# Fitting a minibinder to a Lysobacter DUF2442 protein

An arginine stands among mostly nonpolar side chains on a helix near the C terminus of the target, a DUF2442 domain-containing protein from Lysobacter. That helix, together with neighboring strands and loops, forms the site for a 93-residue minibinder. All structures and binding outcomes here are computed, and none is measured.

Target sequence, possibly one domain of the protein: MRLGGIMEIKVFATEGGALVLLPFDTDVSDQLLEIGALQRIGEGSVPDASLSPELIAVLSTGSPAMAQPPDVEPVLRAVAMHAAV

Starting binder: MRRRRSSLSRRRRRVVSGEELKKIYEEYKDEIEEILEEEEFSGEEFRTAILGVLIGIYEEAAEKGISPSDVKSSLRNLINVLKLYIELRKKKQ

This is the structural model for those sequences.
């Protein structure tokens, strides 16, 4: 079942350099702040097809999700290309 | 942020030329590679991802006709993310 959707996300980095994603319209919870120093690095629009199915499944429930190694490039690309300036 | 432009240039934005794009790419590529080399990242996946994003921005600009301003903004954002990531790792040492 193919869907060419776009996922709007917020992106954070942990102290260890892992990327944590949140759906754009989801507030950062106290839970995320309590598990470690998270630094917001940006936001962006990423094609669903460019992310792992597991990541999409978690984000679709509105939950924060850890980017897997193959997700890092498309996520960082989306943040870099965001037209915020 | 400027508002004097009518902003109705919906389809008339200036597209970066191939020559212009190459100059922008090389300038920012040199800066990114210098940062990555100086910090000696053990995170091979992260380094590969950063370089992949750089190439992806270049390819998308060439394919979709992104303006020179947007290309520069994207590359500056990439550099800012990289610098922030480095600062977070320094705090972890």
């Amino acid at each position: 079942m193919r869907l060419g959707g776009i996922m709007e996300i917020k992106v954070f980095a942990t102290e260890g350099g892992a990327l944590v994603l949140l759906p754009f319209d989801t507030d950062v919870s106290d839970q995320l702040l309590e598990i470690g120093a998270l630094q917001r690095i940006g936001e962006g629009s990423v094609p669903d097809a460019s992310l792992s199915p597991e990541l999409i499944a978690v984000l679709s429930t509105g939950s924060p999700a850890m980017a897997q190694p193959p997700d890092v490039e498309p996520v960082l690309r989306a943040v870099a290309m965001h037209a915020a300036v | 942020m400027r508002r004097r432009r009518s902003s109705l240039s919906r389809r008339r934005r200036r597209v970066v030329s191939g020559e212009e794009l190459k100059k922008i790419y090389e300038e920012y590529k040199d800066e990114i590679e210098e940062i990555l080399e100086e910090e000696e990242f053990s995170g091979e996946e992260f380094r590969t991802a950063i370089l992949g994003v750089l190439i992806g921005i270049y390819e998308e600009a060439a394919e979709k006709g992104i303006s020179p301003s947007d290309v520069k903004s994207s590359l500056r954002n990439l550099i800012n993310v990289l610098k922030l990531y480095i600062e977070l790792r320094k705090k972890k040492q």

At the outset, the binder's second helix lies along the target helix from Val72 to Met81. Its third helix runs from the target's Met81, past Ile41 and Gln39, to the loop bearing Glu15. Each variant changes the binder and is compared with the baseline, the best design so far.

## Val53 to Trp, Val81 to Leu and Lys92 to Arg

The predicted verdict on these three changes is detrimental. In the baseline, Val53 in helix 2 rests on the target's Glu73, Leu76 and Arg77. In helix 3, Val81 meets the target's Ile41 and Lys92 forms a salt bridge with its Glu15. The variant has no reliable placement on the target. Added bulk may crowd the interface, but no single change can be blamed. The starting design remains the baseline.

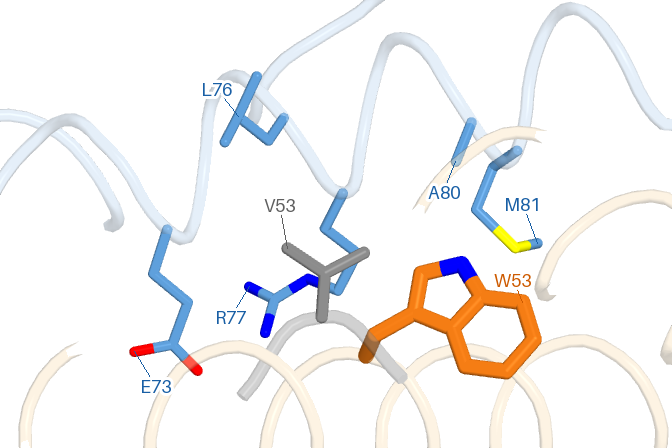
Val53 to Trp near the target's Glu73, Leu76 and Arg77, with the old side chain gray, the new one orange and target residues blue. Dashes in these pictures mark polar contacts in a single prediction; the text counts only contacts that most of the models share.

## Leu88 to Ala

In this variant, modelled binding is stronger than in the baseline. Alanine keeps leucine's contacts from helix 3 to the target's Ala13 and Gln39. Elsewhere, the binder's Ile50 now packs against the target's Leu76, and its Lys91 hydrogen-bonds to the target's Gln39. The shorter side chain probably lets the helix settle closer to the strands. Ala88 is carried forward.

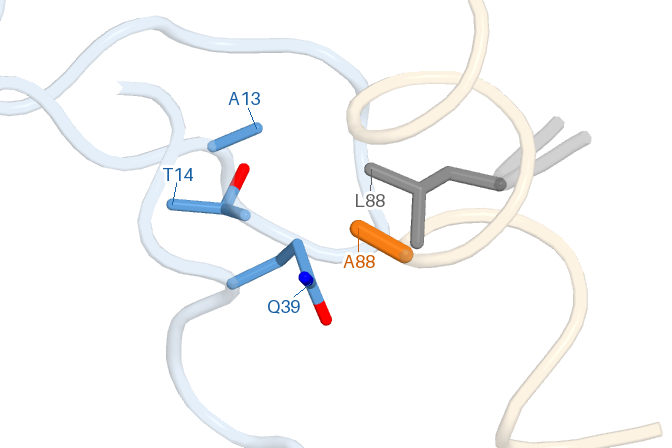
Leu88 to Ala beside the target's Ala13, Thr14 and Gln39.

## Val53 to Ala

Relative to the baseline, Val53 to Ala strengthens the predicted association. Alanine gives up the target's Glu73 but still meets Leu76 and Arg77, and the binder's Ser74 regains a contact with the target's Met81. A methyl group seems enough to fill the space between the two helices, so a residue can touch less while the whole design fits better. Ala53 joins the baseline.

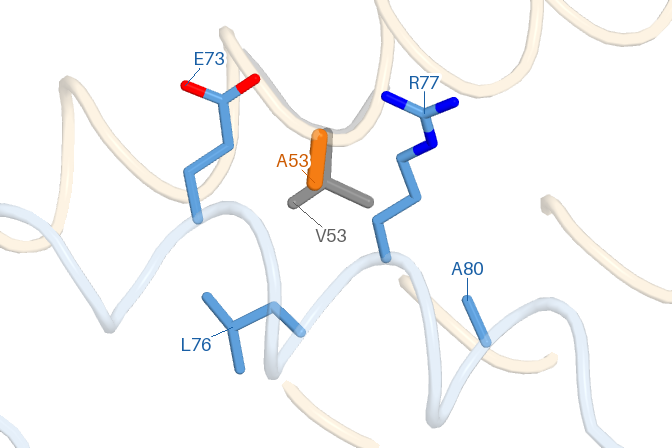
Val53 to Ala facing the target's Glu73, Leu76 and Arg77.

## Gly56 to Asp

Gly56 to Asp is a probable large impairment to binding. The glycine, in helix 2, only grazes the target's Arg77. Although aspartate could in principle pair with arginine, the model finds no dependable complex. There may be too little room here for a carboxylate and the water it needs. Gly56 stays.

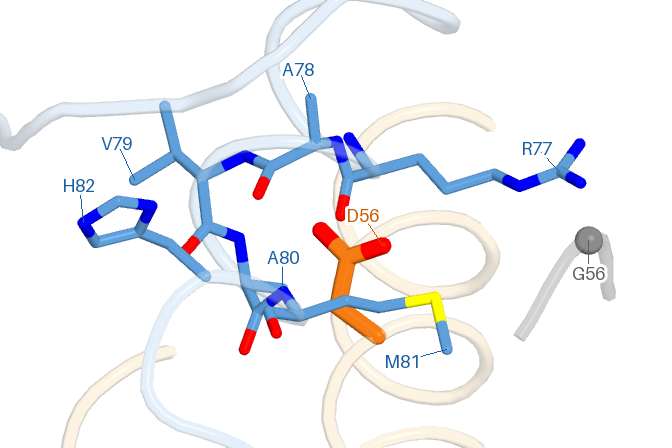
Gly56 to Asp, laid onto the earlier design's pose, near the target's Arg77, Ala80 and Met81.

## Glu45 to Asp, Leu78 to Ser, Leu84 to Ile and Ala88 to Val

The computed verdict on this set is strongly detrimental. In the baseline, Glu45 in helix 2 brushes the target's Pro69, while Leu78, Leu84 and Ala88 in helix 3 meet its Ala80, Ile41 and Gln39, respectively. The variant's position is uncertain. Serine removes nonpolar surface, and the beta-branched isoleucine and valine suit helices less well than the residues they replace. Any of these could contribute, and the set is dropped.

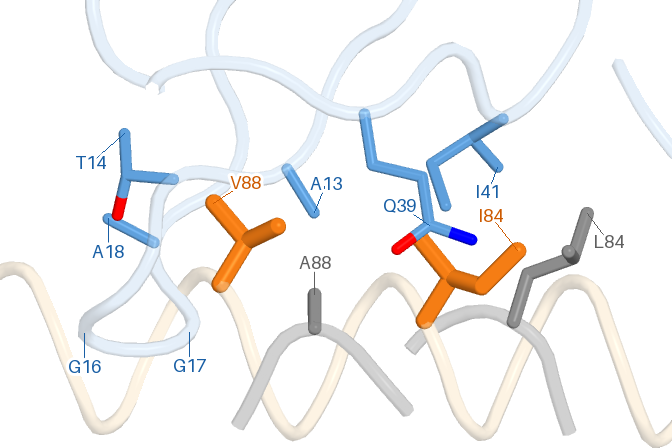
Ala88 to Val and Leu84 to Ile, laid onto the earlier design's pose, near the target's Ala13, Gln39 and Ile41.

## Ile50 to Val, Ala53 to Ser and Asp70 to Gly

With these changes, predicted binding is far weaker than in the baseline, and no trustworthy pose emerges. Ile50 and Ala53 ordinarily cover the target's Leu76, while Asp70 in helix 3 just reaches its Ala84. Serine may put a hydroxyl against nonpolar surface, and glycine may loosen the helix, but their effects cannot be separated. The baseline stands.

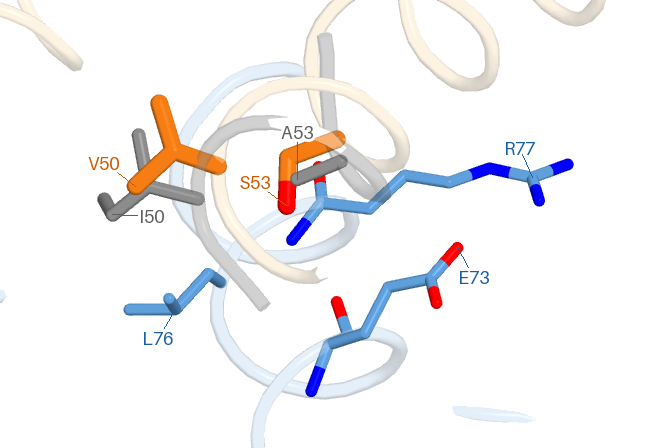
Ala53 to Ser and Ile50 to Val, laid onto the earlier design's pose, beside the target's Glu73, Leu76 and Arg77.

## Ala53 to Glu

Compared with the baseline, Ala53 to Glu greatly weakens the modelled association. Alanine's snug contact with the target's Leu76 and Arg77 gives way to an unresolved pose. Glutamate would probably bury a charge against the leucine and close to the target's Glu73, a cost the nearby arginine does not appear to repay. Ala53 is retained.

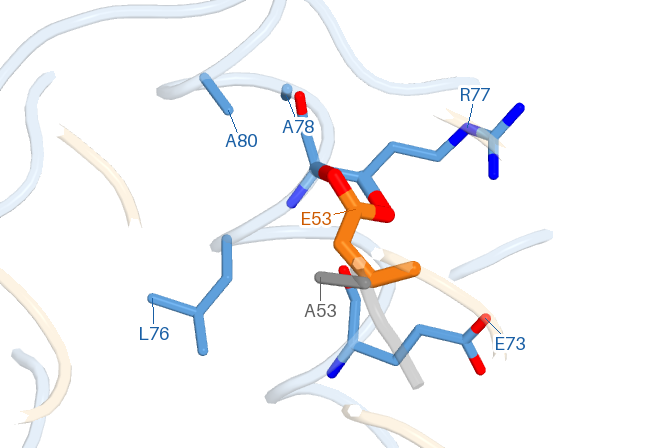
Ala53 to Glu near the target's Glu73, Leu76 and Arg77.

## Gly56 to Glu, Leu84 to Met, Arg89 to Ala and Lys92 to Glu

This combination is expected to impair binding severely. In the baseline, Leu84 and Arg89 rest on the target's Ile41 and Gly17, while Gly56 and Lys92 lightly touch its Arg77 and Glu15. The variant cannot be placed with confidence. Glu56 recalls the unfavorable aspartate at that position, and Glu92 may repel the target's Glu15, though neither is isolated here. None of the changes is kept.

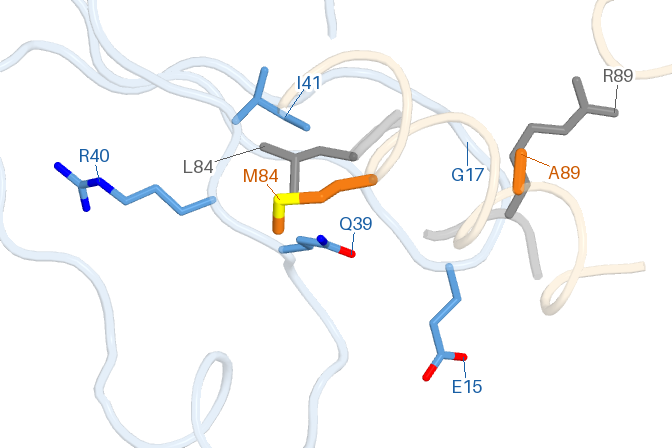
Leu84 to Met and Arg89 to Ala, laid onto the earlier design's pose, near the target's Gly17, Gln39 and Ile41.

## Arg89 to Tyr

The model judges Arg89 to Tyr detrimental. Near the end of helix 3, arginine lies against the target's Gly17, whereas tyrosine meets Gly16. Farther away, the binder's Phe46 loses its packing on the target's Leu76. The rigid ring may fit this glycine-rich turn less well than a flexible chain and shift the whole binder. Arg89 stays.

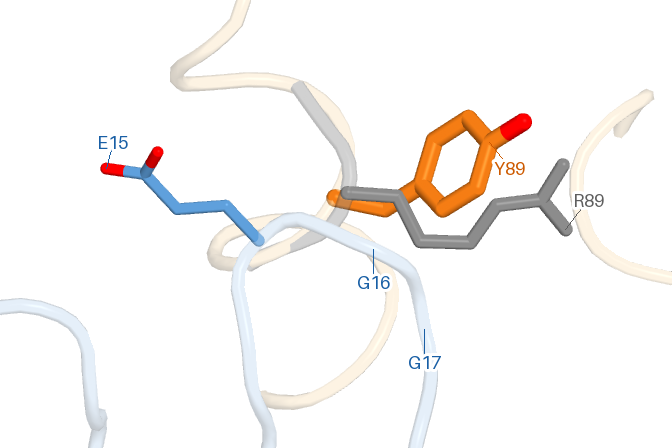
Arg89 to Tyr beside the target's Glu15, Gly16 and Gly17.

## Lys92 to Gly

In the Lys92 to Gly variant, computed binding is stronger than in the baseline. The lysine's original salt bridge has already faded to a slight touch on the target's Glu15, and glycine touches it just as lightly. The gains lie elsewhere: the binder's Ile57 packs on the target's Arg77, and its Leu84 on the target's Gln39. A small repositioning is plausible, though the local contacts do not explain it. Gly92 is carried forward.

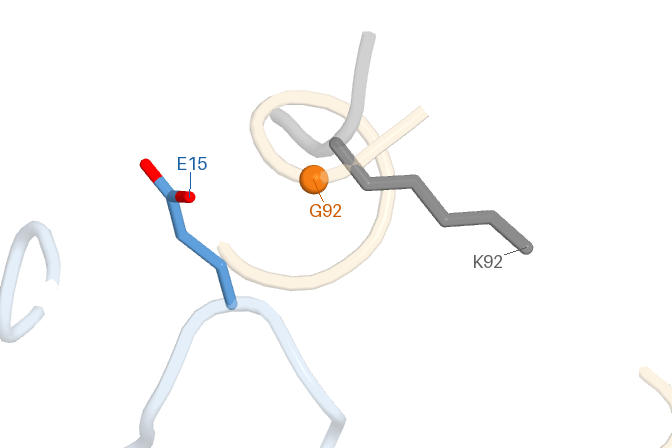
Lys92 to Gly near the target's Glu15.

## Phe46 to Tyr

Relative to the baseline, Phe46 to Tyr weakens the predicted association. Phenylalanine in helix 2 spans the target's Val72 and Leu76, but tyrosine keeps only Val72. The hydrogen bond from the binder's Lys91 to the target's Gln39 also disappears. The added hydroxyl probably suits this nonpolar patch poorly and displaces the ring. Phe46 is retained.

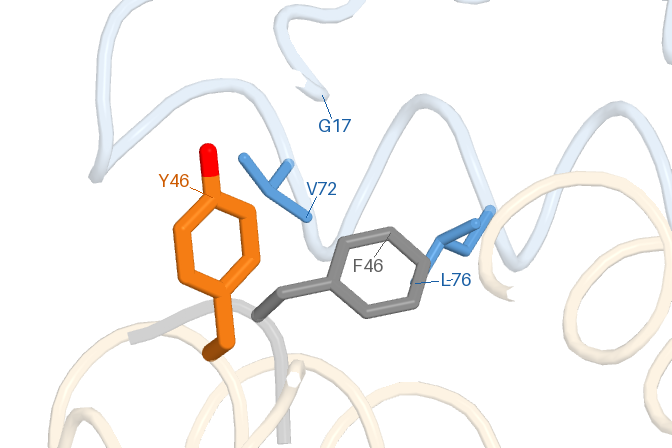
Phe46 to Tyr beside the target's Val72 and Leu76.

## Glu45 to Gly, Gly52 to Arg, Ile57 to Ser and Gly92 to Arg

These four changes are a probable major impairment to binding, and they leave no credible pose. In the baseline, Ile57 in helix 2 covers the target's Arg77 and Met81, while Glu45, Gly52 and Gly92 skim its Pro69, Glu73 and Glu15. Losing the isoleucine's nonpolar surface is one plausible cause, and crowding by arginine at 52 is another. The baseline is unchanged.

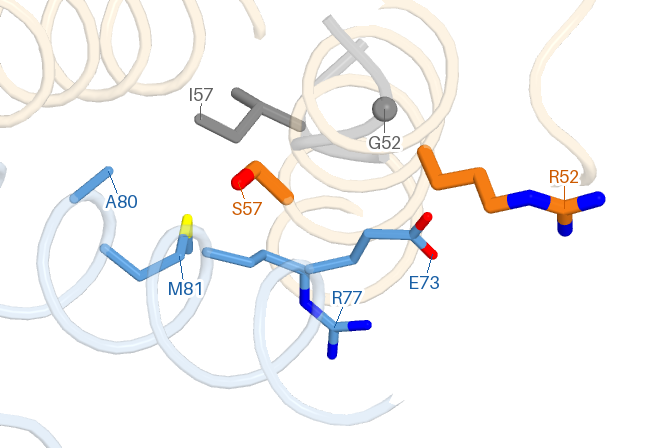
Ile57 to Ser and Gly52 to Arg near the target's Glu73, Arg77 and Met81.

## Ile50 to Val, Gly52 to Ala and Lys91 to Arg

The predicted verdict on this trio is beneficial. Val50 eases away from the target's Leu76, while Ala52 packs on its Glu73, which glycine only grazed. Arg91 preserves lysine's contact with the target's Glu15 and hydrogen bond to its Gln39. The binder's Glu60 recovers a salt bridge with the target's Arg77, and its Arg89 reaches the target's Gly16.

Alanine may both fill a gap and steady helix 2, but the credit belongs to the set, and all three changes are kept. Val50 also appeared in an unfavorable combination, so it is evidently tolerable in some settings.

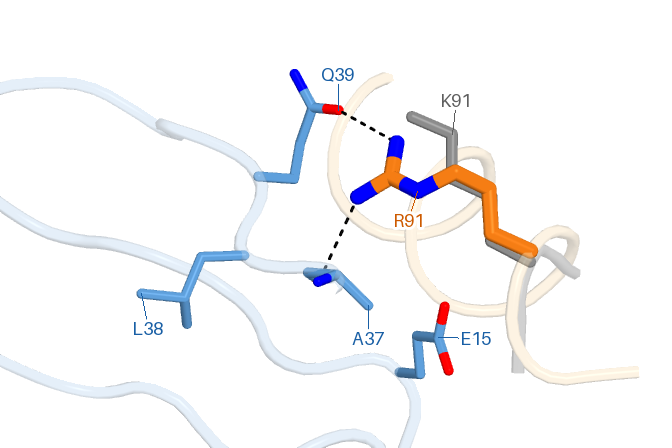
Lys91 to Arg beside the target's Glu15 and Gln39.

## Ser73 to Lys

With Ser73 to Lys, modelled binding is about as strong as in the baseline. This helix 3 position trades a faint contact with the target's Ala80 for an equally faint one with Ala84, and the binder's Tyr85 picks up the target's Ala13. The lysine probably remains largely in solvent. Ser73 stays.

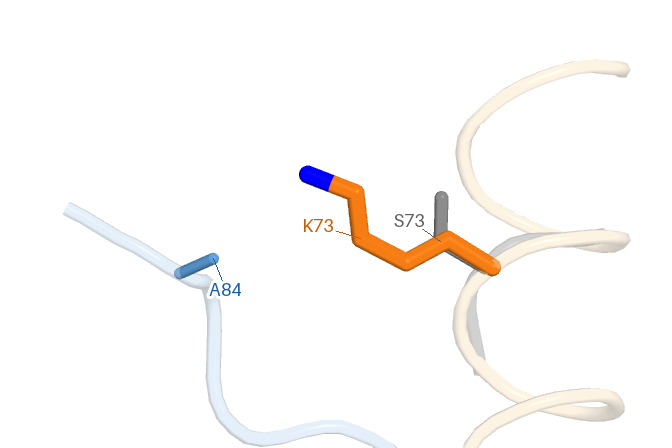
Ser73 to Lys near the target's Ala84.

## Asp70 to Gln

Asp70 to Gln leaves the predicted association essentially unaltered. Aspartate rests on the target's Ala84, while glutamine finds no lasting partner, and the binder's Glu45 loses the target's Pro69. These contacts at the edges of the site appear to matter little here. The change is not adopted.

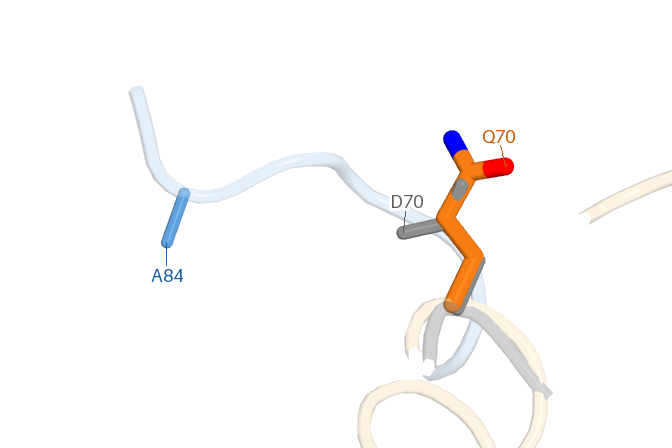
Asp70 to Gln near the target's Ala84.

## Glu34 to Arg, Asp70 to Gln, Ser74 to Ala and Val81 to Ala

This set is a probable improvement in binding. Position 34, in helix 1, has no stable target contact before or after. Ala74 and Ala81 keep their predecessors' contacts with the target's Met81 and Ile41, and Gln70 now reaches its Val85 as well as Ala84. The binder's Ile66 and Ser73 also pack on the target's Val85 and Ala84, and its Asn77 gains a hydrogen bond to the backbone of the target's His82.

Gln70 alone made little difference, so the gain seems to need its companions. The alanines may seat helix 3 more closely, although neither is tested separately. All four changes enter the baseline.

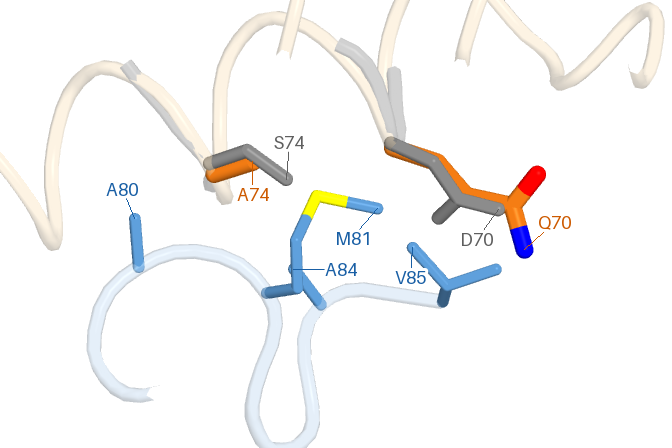
Ser74 to Ala and Asp70 to Gln beside the target's Met81, Ala84 and Val85.

## Leu78 to His

The computed verdict on Leu78 to His is strongly detrimental. Leucine in helix 3 lightly touches the target's Leu76 and Ala80. Histidine packs on both and hydrogen-bonds to the target's Glu73, while the binder's Gln70 loses the target's Val85. The added contacts do not explain the result. Burying a polar ring, or disturbing the binder's own core, may cost more than they provide. Leu78 is retained.

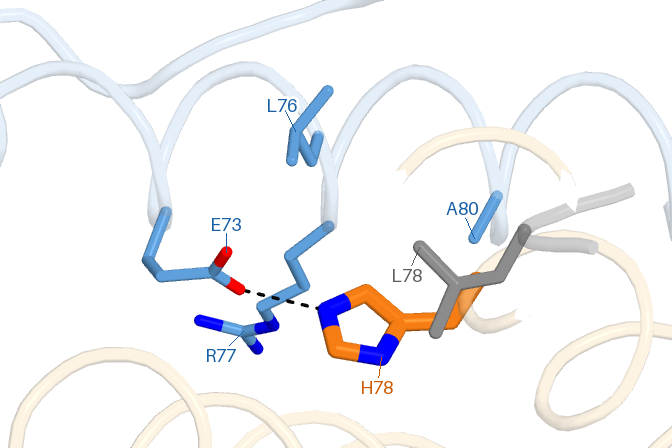
Leu78 to His near the target's Glu73, Leu76 and Ala80.

## Glu45 to Val, Tyr85 to Ser, Arg89 to Thr and Arg91 to Thr

In this variant, predicted binding is weaker than in the baseline. Val45 keeps the target's Pro69, but the end of helix 3 loosens. Tyr85 covers the target's Ala13, Gly17 and Leu19 and hydrogen-bonds to the Gly17 backbone, whereas serine only skims the surface. Thr89 merely brushes the target's turn, and Thr91 loses its Glu15 and Gln39. The binder's Ala74 also leaves the target's Met81. The short replacements probably lack the necessary reach, and the set is discarded.

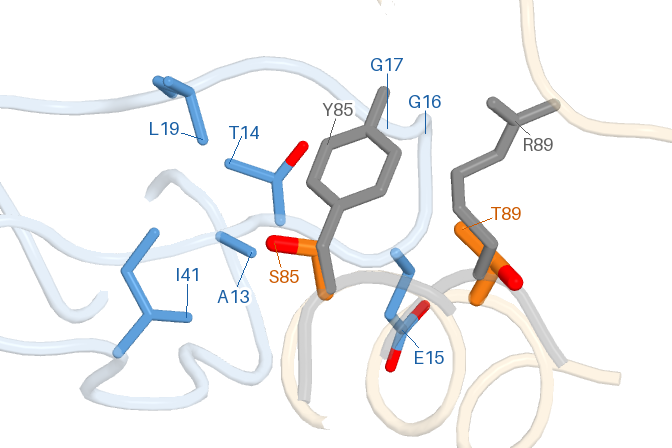
Tyr85 to Ser and Arg89 to Thr near the target's Ala13, Gly17 and Leu19.

## Leu84 to Phe

Relative to the baseline, Leu84 to Phe makes little difference to the modelled association. Both side chains lie on the target's Gln39 and Ile41. This strand surface seems open enough to accept a ring without rewarding it. Leu84 stays.

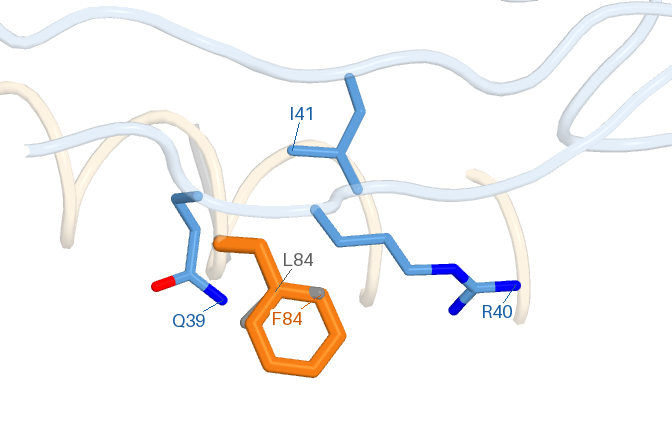
Leu84 to Phe beside the target's Gln39, Arg40 and Ile41.

## The resulting design

The best design overall is the baseline established by Glu34 to Arg, Asp70 to Gln, Ser74 to Ala and Val81 to Ala. It also carries Val50, Ala52, Ala53, Ala88, Arg91 and Gly92. It is predicted to bind far better than the starting design, with a confidently modelled interface.

Final binder: MRRRRSSLSRRRRRVVSGEELKKIYEEYKDEIERILEEEEFSGEEFRTAVLAALIGIYEEAAEKGISPSQVKSALRNLINALKLYIEARKRGQ

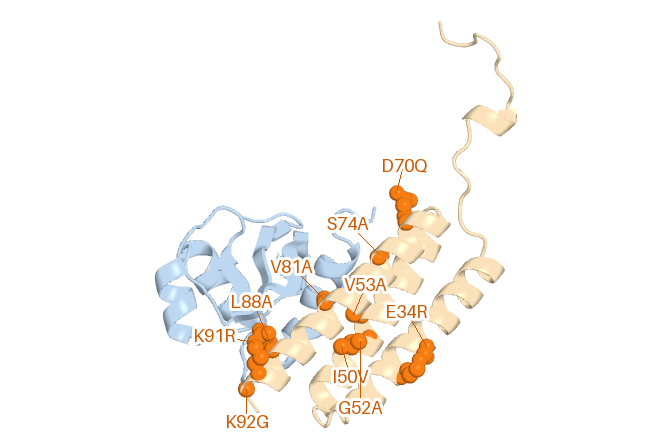
The whole final complex, with the target pale blue, the binder pale orange and side chains that differ from the start as orange spheres.

## What this target wants from a binder

The predictions favor small side chains where the binder's helices lie closest to the target. Alanine at 53, facing the target's Leu76 and Arg77, and at 88, facing its Ala13 and Gln39, each helps as a single change, as does glycine at 92. Alanines at 52, 74 and 81 have support only in combination.

Around these, the favored designs use larger nonpolar binder residues: Phe46 on the target's Val72 and Leu76, Ile57 on its Arg77 and Met81, and leucine or phenylalanine at 84 on its Gln39 and Ile41. Hydrogen bonds run from the binder's Asn77 to the target's Ala80 and His82 backbone, from Tyr85 to its Gly17 backbone, and from Arg91 to its Gln39.

The predictions disfavor acidic residues at binder positions 53 and 56, despite the target's nearby arginine. They also disfavor histidine at 78, tyrosine at 46 or 89, and a variant that shortens 85, 89 and 91 together. Overall, they favor a close nonpolar fit along the target helix, with side chains long enough to reach the strands and turn beside it.